# Reading an Antibody Interface on a YncE Family Protein

A glycine sits in one of the strands of our target, a YncE family protein from Pseudomonadota. With no side chain, it leaves room for an antibody to come right up to the backbone. Here we compare variants of an antibody Fv modelled against that site. Every structure and binding effect described is computed, not measured.

Target: MKLSKPSADSAKCEISALVAVGRAPYGAALSPDGKQLYSGNLADNTVSVIDVASLKVVATIAGFKQPRQAIVFTRDGKLAYVLNEDLSISKVDRSNQQIVQQLAAKS

Starting Fv: VH: QITLKESGPTLVKPTQTLTLTCTVSGFSLTSSYVNWIRQPPGKALEWLGVIFNYNSKNYNAAFMSRLTITKDNSKNQVVLTMNNMDPVDTATYYCARSDTGGSFLLFDYWGQGTLVTVSS VL: DIQMTQSPSSLSASVGDRVTITCKASQDIDESLAWYQQKPGKAPKLLIYDADTRATGVPDRFSGSGYGTDFTFTISSLQPEDIATYFCQQYLIVPATFGQGTKLEIK

This is the structural model for those sequences.
């Protein structure tokens, strides 16, 4: 996964770090407190949790169904919702970094 | 042919640690998930936990303080370790596969189970 | 945790009979319900998933229906080899939970 930092020129972004995650990473989302980044690894059915301060993968959450780029946190930061390729949604409890529910796709 | 087989001791004393091995064939532990489920005599089955294809785990909260699931992909083995066994833990223990294409809690192949009795 | 209440606990029927087993969830599980068959001395076998979808190789006489909290499993014409315990399982919410089973016997 490539991480970019903003520059004073808003038309320019530069790569400041490369973080090894899973295969075919598609999505990333920053937690509300800015301390963790979630990266969806479509080919591995996992989400990598990256500590922003250290730039290290600190957890790998498994059991997804080809997770994509759409990852959303609740405002209190306690839950994450990860959209899968089949339009199902995996609900993650961030206190233990685990899937606690899988919501079926709307037909 | 997909198979799973549980092996290990059939009698354990209270406070001891249970170690059970699930030996799998016909699929790779790098591409499928293995779950542990138990059935106490006369009661419903209880899901214990799952180990995923990259060693990530999801444990039933009721057991997580004394439960560890590990695996060795080269040996086709998944190992259940449960500490501090008690007579209420007497049950038939199963390992079961879940496919990566569906829910990780949907068990498409099961072992035939092994009865573990916990008594003095 | 979601409680699964299965009825009846045991059932005796003749070859050729239509057999119906019910399963009730303590809260809405959409269609995330499976039915398993366990013959004496054998490993459990998945028969039905998503409440109504037969697993590969499962005979047509086995069917399921339901959505939400109330689910039904049916054997349209009972065969001698159908002697088994049948149990339901929800897989919407972690942990997976099971009905206590229905022991089916032939008269």

HC and LC mark the antibody's heavy and light chains, and residues without either label belong to the target. Numbering is sequential along each chain. Each round mutates the parent, the best design so far.

## Round 1: HC S103T

Problem: HC Ser103, in CDR-H3, only brushes target Gln102. Is binding lost with S103T?

Solution: Yes, predicted binding declines sharply, and no reliable pose emerges. Threonine's branch next to the backbone may crowd the loop. The starting design remains the parent.

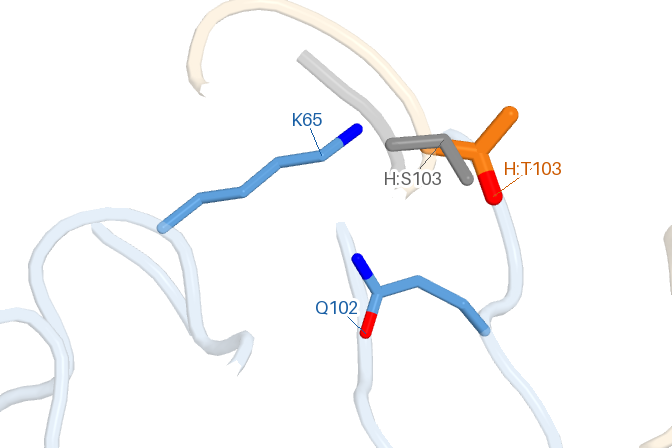
HC S103T beside target Lys65 and Gln102, with the old side chain gray, the new one orange and target residues blue. Dashes in these pictures mark polar contacts in a single prediction; the text goes by what most predictions agree on, which may be fewer bonds.

## Round 2: HC N58D/F104V

Problem: HC Asn58 in CDR-H2 rests against Gln98 and hydrogen-bonds to the Ile99 backbone. HC Phe104 in CDR-H3 covers Gly63 and Ile99. Should N58D/F104V be avoided?

Solution: Yes, predicted binding drops steeply, leaving the pose uncertain. Aspartate lacks asparagine's hydrogen-bond donor and valine lacks the ring's reach, so either could be responsible.

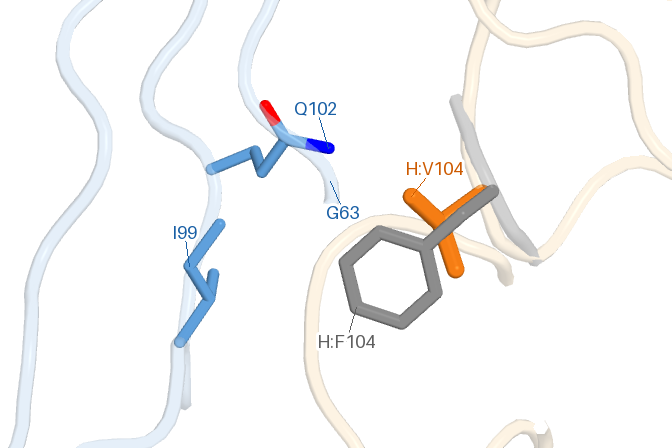
HC F104V overlaid on the parent's pose, near target Gly63, Ile99 and Gln102.

## Round 3: HC T100E

Problem: HC Thr100 in CDR-H3 grazes Asn45 and Phe64. Is T100E predicted to be the better binder?

Solution: No, it is predicted comparable, and the parent stays. Glutamate grazes the same residues plus Lys65. Elsewhere, LC Asp30 gains a salt bridge to Lys106 and LC Leu92 settles against Gln101, with no apparent net benefit.

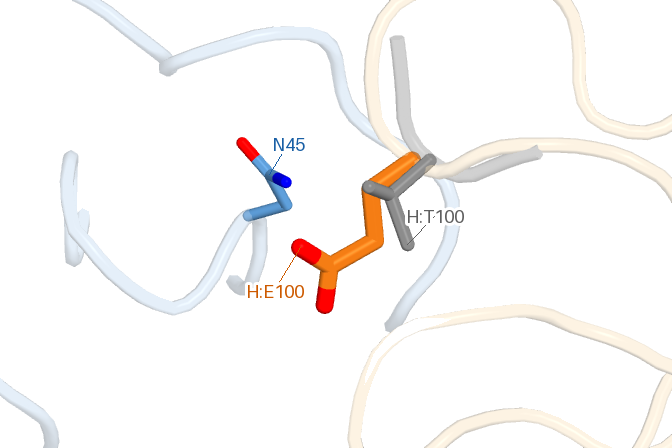
HC T100E beside target Asn45.

## Round 4: HC Y33F

Problem: HC Tyr33 in CDR-H1 lightly touches Asn45, Gly63 and Phe64. Would Y33F be expected to raise or lower binding?

Solution: Lower it, most likely, and by a lot. The variant cannot be placed confidently. Only a hydroxyl is removed, and the parent's light contacts do not explain the cost.

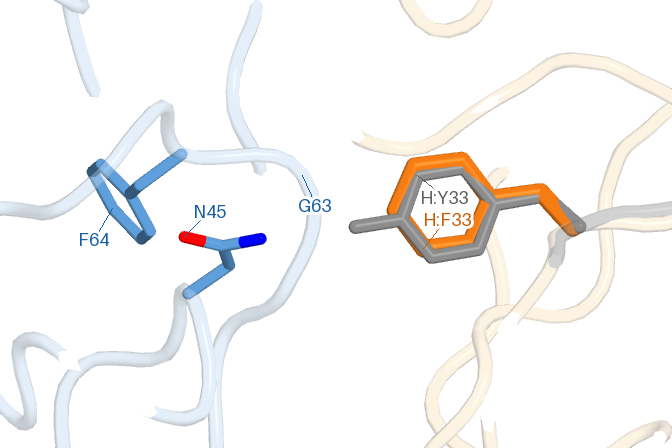
HC Y33F overlaid on the parent's pose, near target Asn45, Gly63 and Phe64.

## Round 5: HC S56W/LC V94Q

Problem: HC Ser56 in CDR-H2 hydrogen-bonds to the Thr60 backbone. LC Val94 in CDR-L3 lies against Val100, their backbones hydrogen-bonded. Would S56W/V94Q be a step backward?

Solution: Yes, modelled binding worsens greatly, with no dependable pose. Losing serine's hydroxyl may matter, as may placing polar glutamine against a hydrophobic valine.

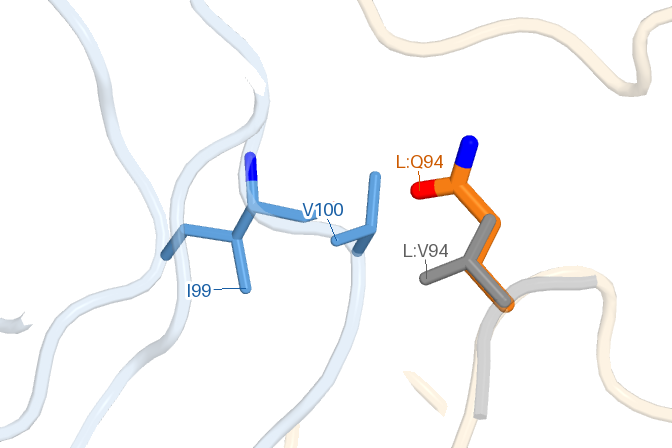
LC V94Q overlaid on the parent's pose, near target Ile99 and Val100.

## Round 6: HC G102E/LC L92Y

Problem: HC Gly102 in CDR-H3 just reaches Lys65, while LC Leu92 in CDR-L3 shares a backbone hydrogen bond with target Gln102. Is binding lost with G102E/L92Y?

Solution: Yes, predicted binding declines. Glutamate near lysine looks attractive, but the pose is too uncertain to show a salt bridge, and neither mutation can be singled out.

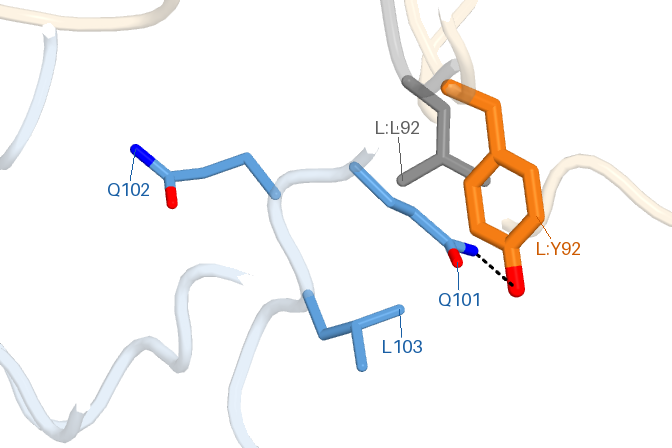
LC L92Y beside target Gln101, Gln102 and Leu103.

## Round 7: HC G102I

Problem: HC Gly102 still makes only glancing contact with Lys65. Should G102I be avoided?

Solution: Not necessarily; it is predicted neutral, and the parent stays. The isoleucine's backbone hydrogen-bonds to Lys65, and LC Leu92 gains contact with Gln101. This position appears to have room for a side chain.

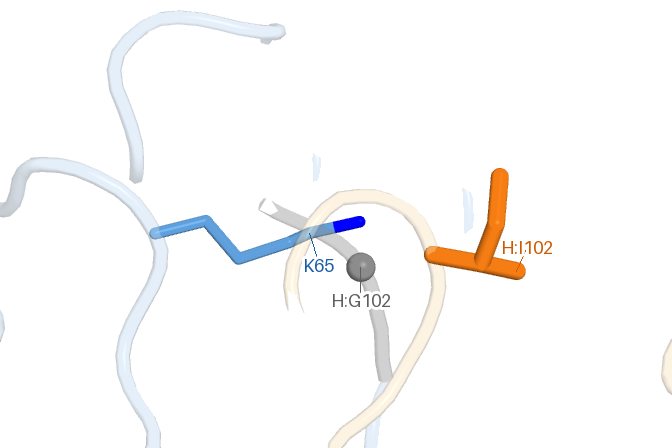
HC G102I beside target Lys65.

## Round 8: HC F52A

Problem: HC Phe52 in CDR-H2 lies over Ala62 and Gly63. Is F52A predicted to be the better binder?

Solution: No, it is predicted far worse and has no convincing pose. These small target residues probably offer a surface that a ring can cover and a methyl group cannot.

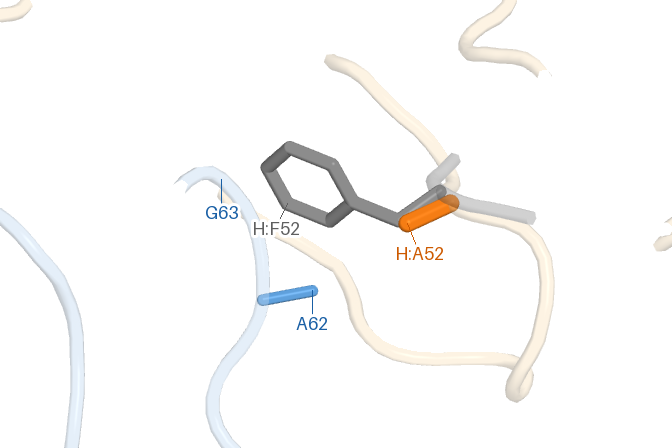
HC F52A overlaid on the parent's pose, near target Ala62 and Gly63.

## Round 9: HC F104Y

Problem: HC Phe104 presses against Gly63 and Ile99. Would F104Y be expected to raise or lower binding?

Solution: Lower it substantially, most likely, and the pose becomes unreliable. The added hydroxyl may land in a snug, nonpolar spot without a hydrogen-bond partner.

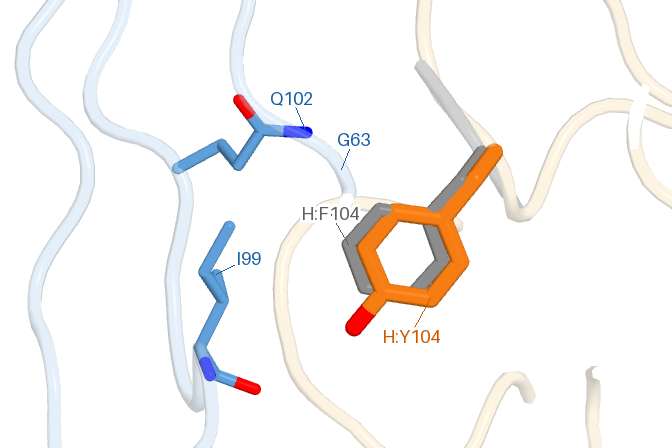
HC F104Y overlaid on the parent's pose, near target Gly63, Ile99 and Gln102.

## Round 10: HC F52L/LC I93V

Problem: HC Phe52 covers Ala62 and Gly63, and LC Ile93 in CDR-L3 leans on Gln101. Would F52L/I93V be a step backward?

Solution: Yes, computed binding is much worse, with no trustworthy pose. Both side chains stay hydrophobic but shrink, suggesting that size and shape matter at one or both positions.

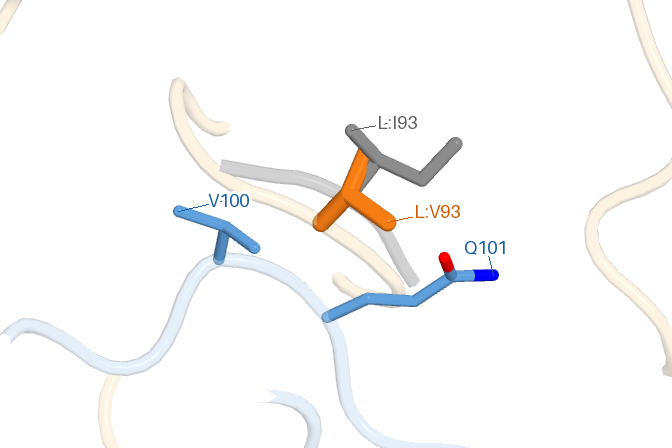
LC I93V overlaid on the parent's pose, near target Val100 and Gln101.

## Round 11: HC K57H/LC L92Y

Problem: HC Lys57 in CDR-H2 hydrogen-bonds through its backbone to Gln98, and LC Leu92 pairs with the backbone of target Gln102. Is binding lost with K57H/L92Y?

Solution: Yes, predicted binding falls sharply, and the placement is unclear. LC L92Y now appears in two losing pairs, which makes it a suspect, though it is not tested alone.

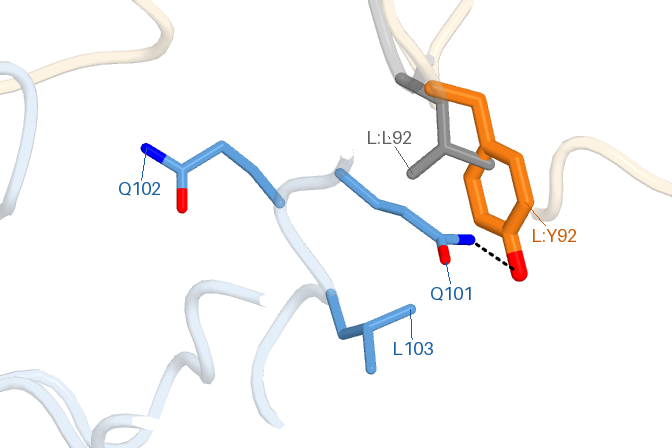
LC L92Y near target Gln101, Gln102 and Leu103.

## Round 12: LC L92T

Problem: LC Leu92 holds target Gln102 backbone to backbone. Should L92T be avoided?

Solution: No, it boosts predicted binding and becomes the new parent. Threonine keeps that hydrogen bond and adds one from its hydroxyl to the Gln102 backbone. A short polar side chain seems to suit this strand edge better than leucine.

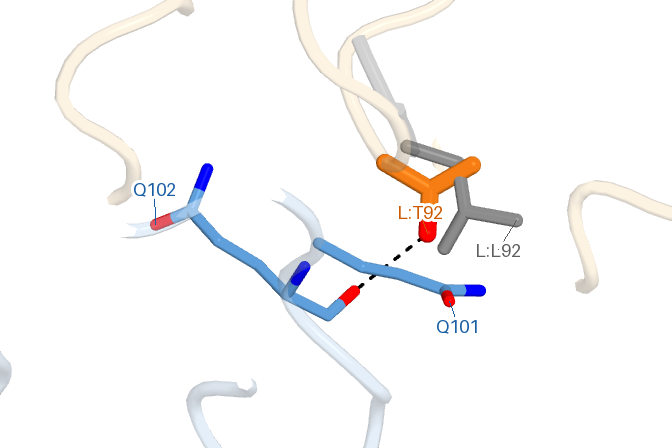
LC L92T beside target Gln101 and Gln102.

## Round 13: HC L105F

Problem: HC Leu105 in CDR-H3 skims target Gln102. Is L105F predicted to be the better binder?

Solution: No, it is predicted worse and is dropped. The ring sits against Gln102, but HC Ser103 loses a hydrogen bond it makes to that residue in this parent. The added packing may not repay the lost polar contact.

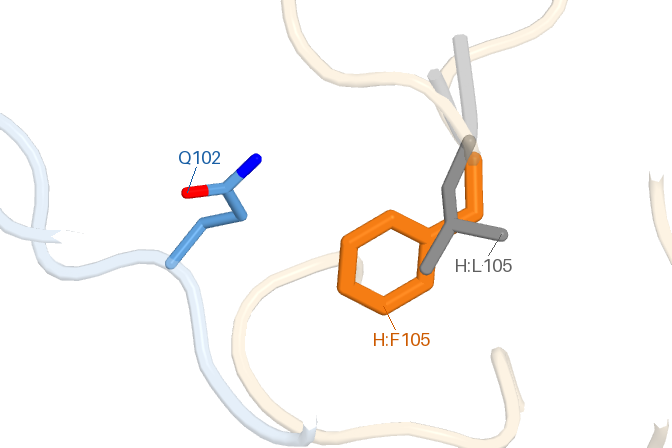
HC L105F beside target Gln102.

## Round 14: LC D30Q

Problem: In the current parent, LC Asp30 in CDR-L1 forms a salt bridge with Lys106. Would D30Q be expected to raise or lower binding?

Solution: Raise it, most likely, so it joins LC L92T in the parent. Glutamine gives up the salt bridge, rests on Ala104 and hydrogen-bonds to its backbone. That close fit may be worth more than a charge pair with a flexible lysine near the chain's end.

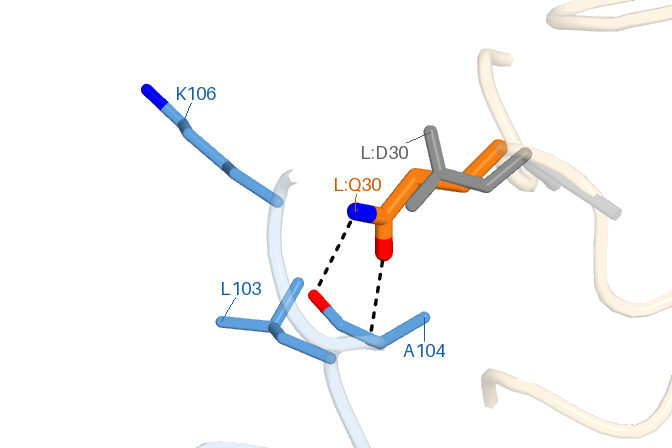
LC D30Q beside target Leu103, Ala104 and Lys106.

## Round 15: HC S56G/N58R

Problem: HC Ser56 and HC Asn58 hydrogen-bond to the backbones of Thr60 and Ile99, respectively, and the asparagine also contacts Gln98. Would S56G/N58R be a step backward?

Solution: Yes, modelled binding worsens greatly, without a clear pose. Glycine has no hydroxyl and arginine is probably too long to stand in for asparagine, so either bond could be lost.

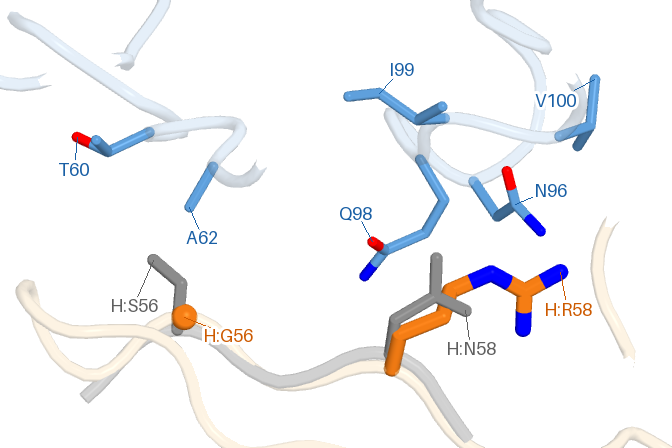
HC S56G/N58R overlaid on the parent's pose, near target Thr60, Gln98 and Ile99.

## Round 16: HC Y54G/S103N

Problem: HC Tyr54 in CDR-H2 hydrogen-bonds to Arg23 and Asp44 and lies against the latter. HC Ser103 brushes Lys65 and Gln102. Is binding lost with Y54G/S103N?

Solution: No, predicted binding improves, and both mutations are kept. The glycine makes no lasting target contact and the asparagine only brushes the same residues as serine. The contacts do not explain the gain, and neither mutation can claim it alone.

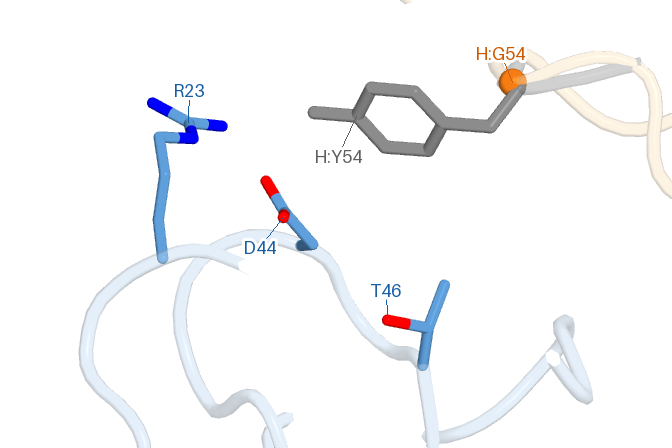
HC Y54G beside target Arg23, Asp44 and Thr46.

## The design with HC Y54G/S103N and LC D30Q/L92T

The round 16 variant is the best overall. It is predicted to bind far better than the start, with a confidently modelled interface.

Final Fv: VH: QITLKESGPTLVKPTQTLTLTCTVSGFSLTSSYVNWIRQPPGKALEWLGVIFNGNSKNYNAAFMSRLTITKDNSKNQVVLTMNNMDPVDTATYYCARSDTGGNFLLFDYWGQGTLVTVSS VL: DIQMTQSPSSLSASVGDRVTITCKASQDIQESLAWYQQKPGKAPKLLIYDADTRATGVPDRFSGSGYGTDFTFTISSLQPEDIATYFCQQYTIVPATFGQGTKLEIK

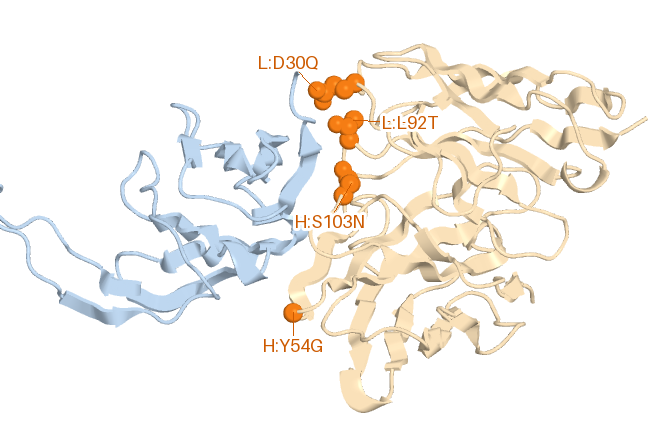
The final complex, with the target pale blue, the binder pale orange and side chains that differ from the start as orange spheres.

## What this target wants

The predictions favor aromatic rings around target Gly63: phenylalanine at HC 52 and HC 104, and tyrosine at HC 33, which also rests on that glycine in the final model. Even removing the hydroxyl at HC 33 or adding one at HC 104 is costly.

They also favor hydrogen bonds to the target's backbone. Short polar HC Ser56 and HC Asn58 reach Thr60 and Ile99, while the HC Lys57 backbone meets Gln98. CDR-L3 follows the strand from Val100 to Gln102, with branched, hydrophobic LC Val94 and LC Ile93 beside the hydroxyl of LC Thr92. Neutral LC Gln30 extends the contact to Ala104.

There is more latitude at HC 100 and HC 102, and HC Tyr54 is dispensable, at least alongside HC S103N. The predictions argue against shrinking HC Phe52, placing threonine at HC 103 or phenylalanine at HC 105 and, less certainly, placing tyrosine at LC 92 or replacing HC Ser56 and HC Asn58.